Client: The target is a polysaccharide deacetylase family protein from Cytophagales.

Target sequence: MNKVLYLTFDDGPIPEVTPWVLEQLAGYNAKATFFCVGENVAKYPHIAAEIVKQGHGLANHTFNHLKGWQTPVADYVQNTALCQEQLNQFPALNTSRKLFRPPYGRISPAQAAILRKEYELIMWDVLTNDYDATLSPELCLEKAVEHTVEGSIIVFHDSLKAQRNMQFALPKFLAHFTAQGYTFEVL

Starting minibinder: MLTAEQRRRLLDHYEIWAEYARSPRLKRAFRDMIRIVRRVRDIDELRRKRREWVERYGMSNFPNPLDLI

Folding the sequences together gives this model.
Amino acid sequence: MNKVLYLTFDDGPIPEVTPWVLEQLAGYNAKATFFCVGENVAKYPHIAAEIVKQGHGLANHTFNHLKGWQTPVADYVQNTALCQEQLNQFPALNTSRKLFRPPYGRISPAQAAILRKEYELIMWDVLTNDYDATLSPELCLEKAVEHTVEGSIIVFHDSLKAQRNMQFALPKFLAHFTAQGYTFEVL
Amino acid sequence: MLTAEQRRRLLDHYEIWAEYARSPRLKRAFRDMIRIVRRVRDIDELRRKRREWVERYGMSNFPNPLDLI
Repeated sequence: MNKVLYLTFDDGPIPEVTPWVLEQLAGYNAKATFFCVGENVAKYPHIAAEIVKQGHGLANHTFNHLKGWQTPVADYVQNTALCQEQLNQFPALNTSRKLFRPPYGRISPAQAAILRKEYELIMWDVLTNDYDATLSPELCLEKAVEHTVEGSIIVFHDSLKAQRNMQFALPKFLAHFTAQGYTFEVL
Repeated sequence: MLTAEQRRRLLDHYEIWAEYARSPRLKRAFRDMIRIVRRVRDIDELRRKRREWVERYGMSNFPNPLDLI
């Protein structure tokens, strides 16, 4: 019970990619937390519903994937609230803990001070950089495995930009840590 | 030259990360970068210090905020 990892996925849900991730997780009896862009939830509510139905976490990544440094505080807070409205349509989702992750890891102290009154801000321990086309899929996996320790929060992206690297790395990452006795749990 | 606004943005960034970093290694790394940002005179010096910091703490997988200032 001490070997737990927290897989997280940013930027979804999207057709094909997000359902593929769900299929991989199910094959390992693994759970994860999806930090979703509200625009995508609005476009693909059935995929977001499936995330919740399968027992994963559904969490907030702003409505339009905003950059905190380039966005006035009021606009950033409102955009985050719009995303939360989309997430709230899924009644099976436990909303006692509202999880938020700033896109790009970019948030100002003023934005954080307001949002932490309602949201739990979740950064990361391991960023896989799966969206980086200059990394080979093998290097993406190698760095993710190297940096992961017990209790790590790991970031992949269920996005088109990350698809090639993520679809190579995720099954091997799951296999590697499952073979070492790790479980994968929601945050 | 590193402007006062650029320096403040970098400090804001690393102070948030130092607060939310979960491991002692990451906390030490971000606290050290805060000290570096306070002392450097310009962006070229900051880039050199950041490269040393990346090697020292194993930070190659963390985004470089210098692209956004």

Consultant: All structures and binding outcomes here are computed predictions, not measurements.

Client: Is D32G+F62D bad news for the minibinder's binding?

Consultant: No, the prediction is neutral, and the starting design remains the reference for comparison. Binder position 32 has no lasting target contact either way. In the binder's loop, F62 rests against target W124; aspartate gives that up, and neighbouring P63 leaves target L127. Those contacts seem dispensable here.

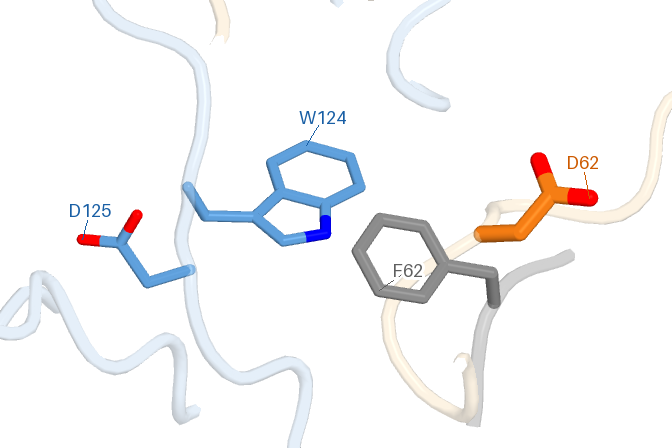
Binder mutation F62D near target W124 and D125, with the old side chain gray, the new one orange and target residues blue. Only one of the repeated predictions is pictured each time, with dashes for its possible hydrogen bonds; the text counts only contacts that most of the models share.

Client: Choose one label for D12Y+R22S: beneficial, detrimental or neutral.

Consultant: Detrimental, as modelled, so we drop it. Tyrosine keeps D12's contact with target P109. The binder's R22 forms a salt bridge with target D125, hydrogen-bonds to the G151 backbone and touches I153, whereas serine only hydrogen-bonds to D125. Shorter reach may explain the loss, but the tyrosine could contribute too.

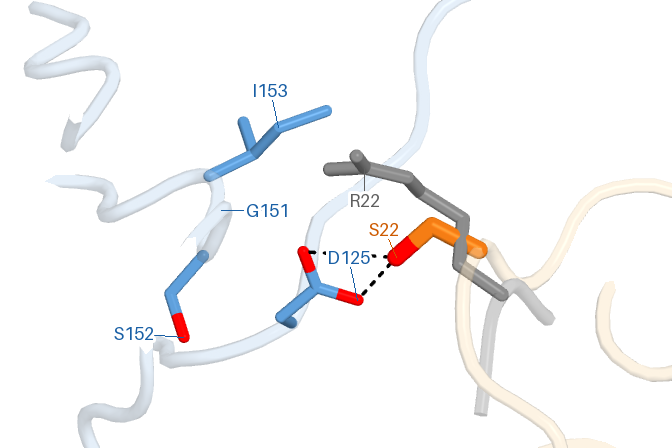
R22S beside target D125, G151, S152 and I153.

Client: Would I regret ordering N61T?

Consultant: Not really; predicted binding is about the same, and the reference stands. N61 lies against target H147, while threonine only grazes H147, L127 and N129. Binder R9 gains target W69 as P63 loses L127, perhaps an even trade.

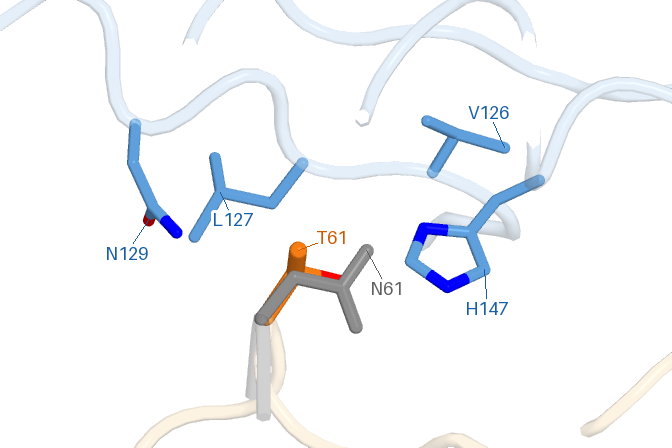
N61T among target V126, L127, N129 and H147.

Client: How does A21T affect the bound state?

Consultant: It is predicted to be stabilised, making this the new reference. Alanine, just past the binder's first helix, has no steady contact; threonine brushes target M123 and D125. Yet R22 loses its bonds to target D125 and G151, so the contacts don't readily explain the gain.

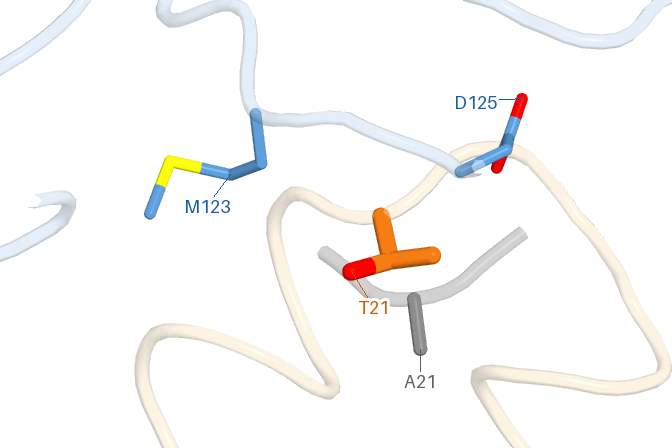
A21T next to target M123 and D125.

Client: Does F62E spell trouble for binding?

Consultant: No, it's neutral in the model, and isn't kept. The phenyl ring's packing on target W124 and D125 gives way to a glutamate hydrogen bond with W124. Binder R9 also reaches target W69, and N61 makes a backbone hydrogen bond with target N129. Polar contacts can apparently stand in for this ring.

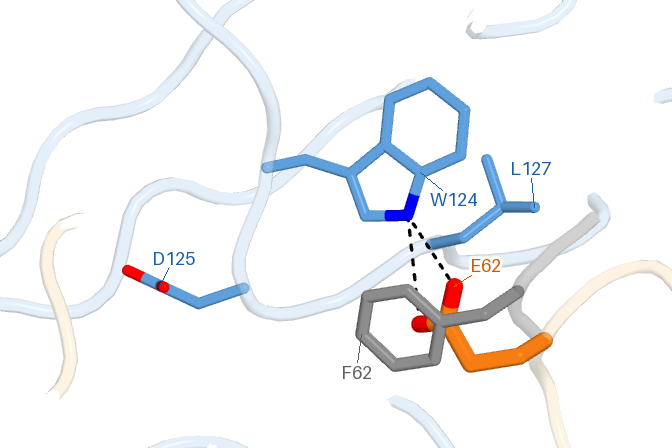
F62E with target W124, D125 and L127.

Client: Which label fits I16L+E19N+P63I+L68Q?

Consultant: Strongly detrimental, by prediction, so it is discarded. In the first helix, I16 covers target I107 and P109, while leucine covers I107 and S108. Neutral N19 loses E19's salt bridge to target R116. Position 63 shifts from target W124 to Y104, and Q68 retains W69 while adding R106. Binder Y20 gains a hydrogen bond to R116 and P65 touches W69, evidently without compensating. I suspect the lost charge pair, though this step isolates nothing.

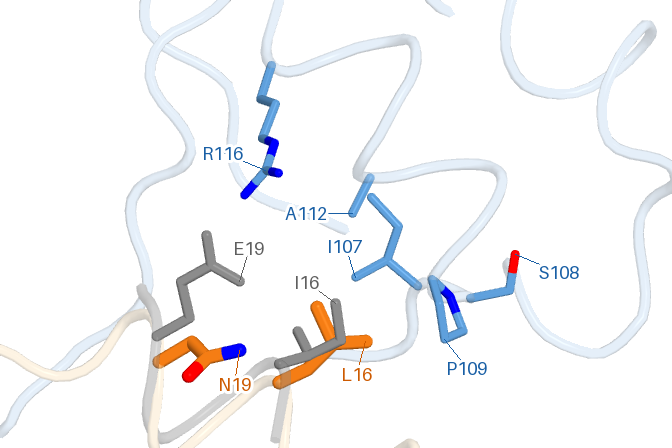
I16L and E19N facing target I107, S108, P109, A112 and R116.

Client: Is L26Q+N61T+F62H+P63M an order I'd regret?

Consultant: Probably; computed binding gets worse, and we keep the reference. Q26, in the second helix, replaces packing on target D125 with a hydrogen bond to its backbone. T61 trades a hydrogen bond to the target's L127 backbone for contact with H147, to which binder S60 now bonds. H62 lets go of target W124 and D125, and M63 only skims Y104 and W124, where proline sat against W124. Loosening both neighbours from that tryptophan may be the cost.

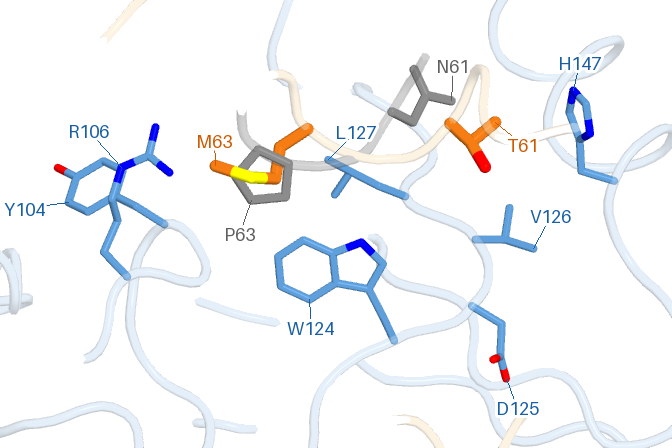
N61T and P63M near target Y104, R106, W124, D125, V126, L127 and H147.

Client: What does D12E+I16V+L26Y+G58S do to the bound state?

Consultant: It is essentially unaltered in the prediction, so nothing carries forward. E12 still meets target P109, and the smaller V16 keeps P109 but loses I107. Y26 extends from target D125 to W124 and hydrogen-bonds to the D125 backbone. Position 58 stays at the fringe of target H147, and binder Y20 gains contact with R116. Small gains and losses may cancel.

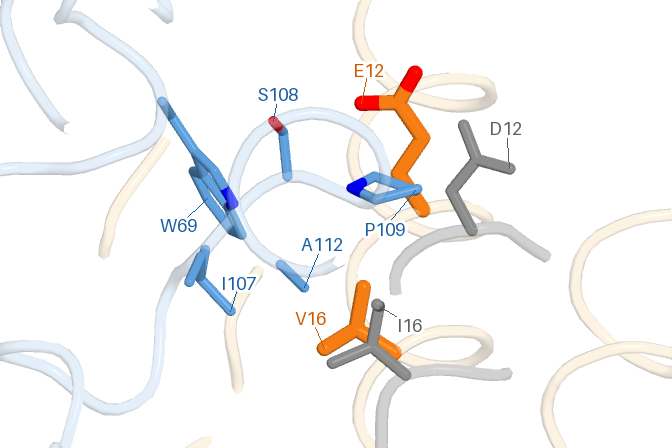
I16V and D12E with target W69, I107, S108, P109 and A112.

Client: Is E19D bad news?

Consultant: Yes, predicted binding suffers badly, and the mutation is dropped. Aspartate keeps the negative charge but is one methylene shorter, and the salt bridge to target R116 disappears with nothing in its place. Reach appears to matter as well as charge. This single mutation also strengthens the suspicion about E19N.

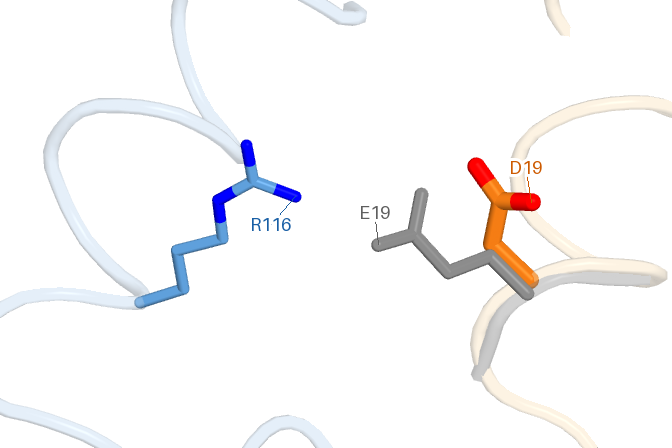
E19D opposite target R116.

Client: Beneficial, detrimental or neutral: R35E+S60P+N61S+N64D?

Consultant: Beneficial, in the model, and all four enter the reference. Position 35 stays clear of the target. P60 settles against target H147, where serine had no steady contact. S61 swaps asparagine's hydrogen bond to the target's L127 backbone for packing on L127 and a backbone hydrogen bond with W124. D64 comes lightly against target R106. Proline may stiffen the loop and aspartate may suit the nearby positive charge, but no mutation can claim the credit alone.

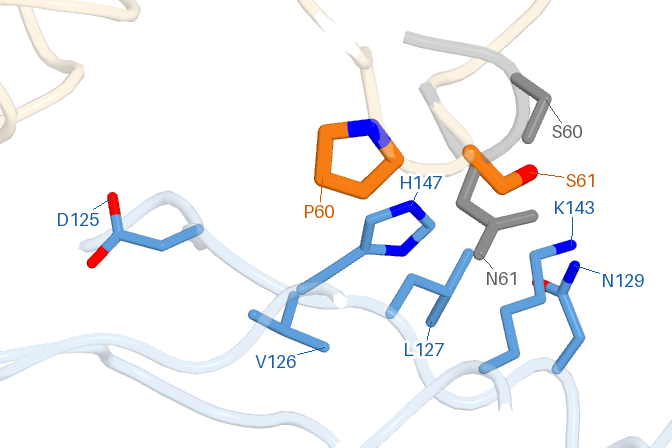
N61S and S60P beside target D125, V126, L127, N129, K143 and H147.

Client: Would I be sorry to order D12N+Y20D?

Consultant: Very likely; predicted binding is far worse, so the reference stays. There, D12 touches target W69 and P109, and Y20 lies on A112 and L121. The variant can't be placed reliably on the target, so its contacts are unknown. Putting a small charged group on that nonpolar patch is a plausible cause, though D12N may share the blame.

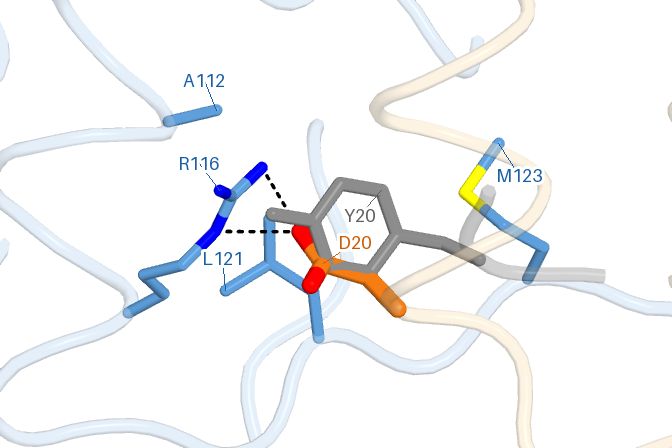
Y20D with target A112, R116, L121 and M123.

Client: How would you characterise the bound state with L26Y+L68F?

Consultant: About unaltered, as computed, and neither mutation is kept. Y26 touches target D125, as leucine does. Near the binder's end, F68 adds target R106 to leucine's contact with W69. Binder H13 and I16 gain target W69 and I107, respectively, but D12 leaves W69, F62 leaves W124, and D67 loses its salt bridge to R106. Binder R22 also approaches the like-charged target R97. The rearrangement seems to break even.

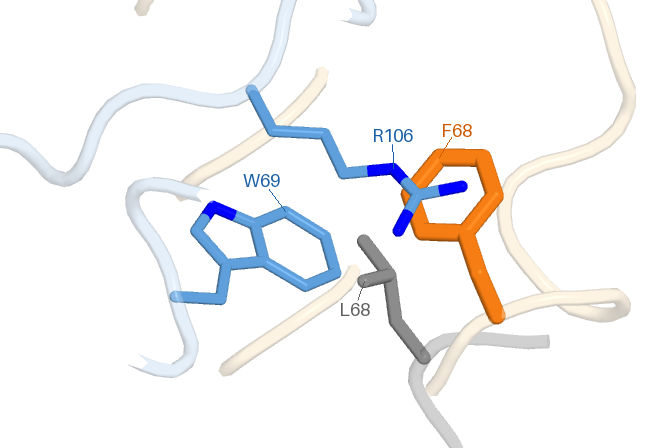
L68F near target W69 and R106, with the old binder laid onto the new pose.

Client: Is P60N+L68F bad for binding?

Consultant: Yes, modelled binding suffers, and we leave it behind. N60 only glances off target H147, where proline packs. F68 again spans target W69 and R106, and D67's salt bridge again goes. Binder W17 also loses its hydrogen bond to the target's G105 backbone, despite gains for I16 on target I107 and S108 and for I69 on W69. Since F68 was tolerated alongside Y26, losing the proline may matter, but that isn't established.

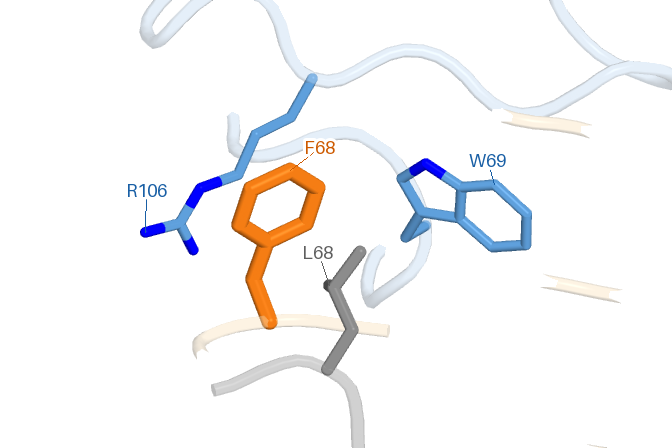
L68F alongside target W69 and R106.

Client: Give me a label for L68W.

Consultant: Detrimental, the model says, so leucine stays. Tryptophan touches both target W69 and R106, but the binder loses the D67 salt bridge to R106 and the W17 hydrogen bond to G105. Every aromatic replacement here has come with loss of that salt bridge, which suggests crowding around R106. The W17 bond goes only in the variants that fare worse, so it may be the more telling loss.

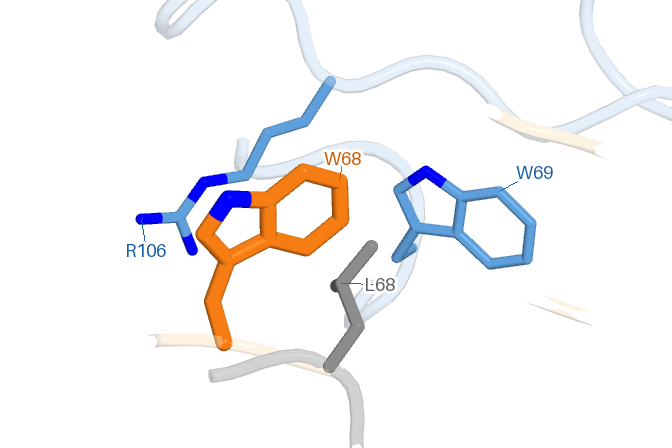
L68W against target W69 and R106.

Client: Would I regret L11I+P65A?

Consultant: No, it is expected to improve binding and becomes the reference. Position 11 makes no steady target contact with either side chain. A65 lightly touches target R106, which proline doesn't. Binder H13 now meets R106, and I16 gains target I107 and S108. The first helix may be seated better, through either mutation or both.

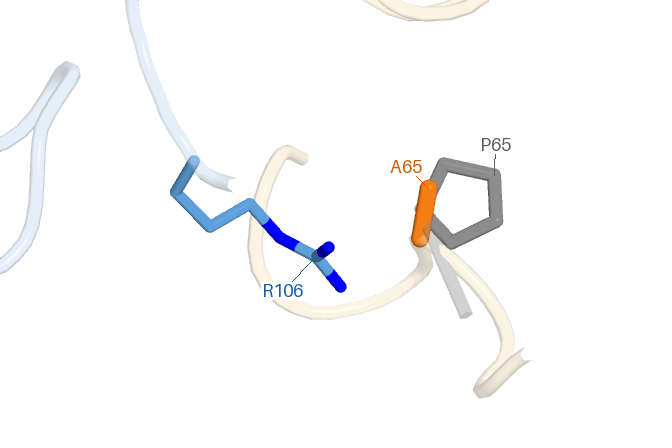
P65A close to target R106.

Client: Which design is best overall?

Consultant: That one, carrying L11I+A21T+R35E+S60P+N61S+N64D+P65A. It is predicted to bind far better than the start, with a confidently modelled interface.

Final sequence: MLTAEQRRRLIDHYEIWAEYTRSPRLKRAFRDMIEIVRRVRDIDELRRKRREWVERYGMPSFPDALDLI

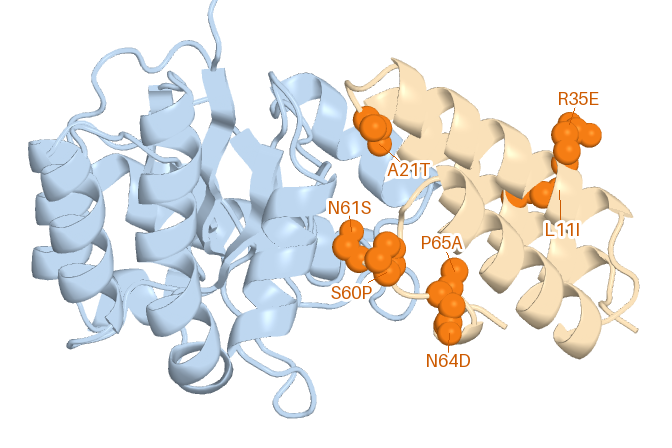
The whole final complex, with the target pale blue, the binder pale orange and side chains that differ from the start as orange spheres.

Client: So what does this target want from a binder?

Consultant: The predictions favor an interface carried by the first helix and the closing loop. In the helix, the clearest preference is glutamate at 19, long enough to pair with target R116. The best design also has aromatic Y20 on target L121 and bonded to R116, W17 on M123 and W124 and bonded to the G105 backbone, and nonpolar I16 across I107 to P109. W17 itself is never varied, so its importance is inferred.

In the loop, the favored combination puts proline at 60 against target H147, small residues at 61 and 65, aspartates at 64 and 67 near R106, and leucine at 68 on W69. Position 62 accepts acidic residues as well as phenylalanine.

The predictions argue against shortening E19 or putting tryptophan at 68. Less certainly, since they come with other mutations, they disfavor asparagine at 19 or 60, aspartate at 20 and serine at 22.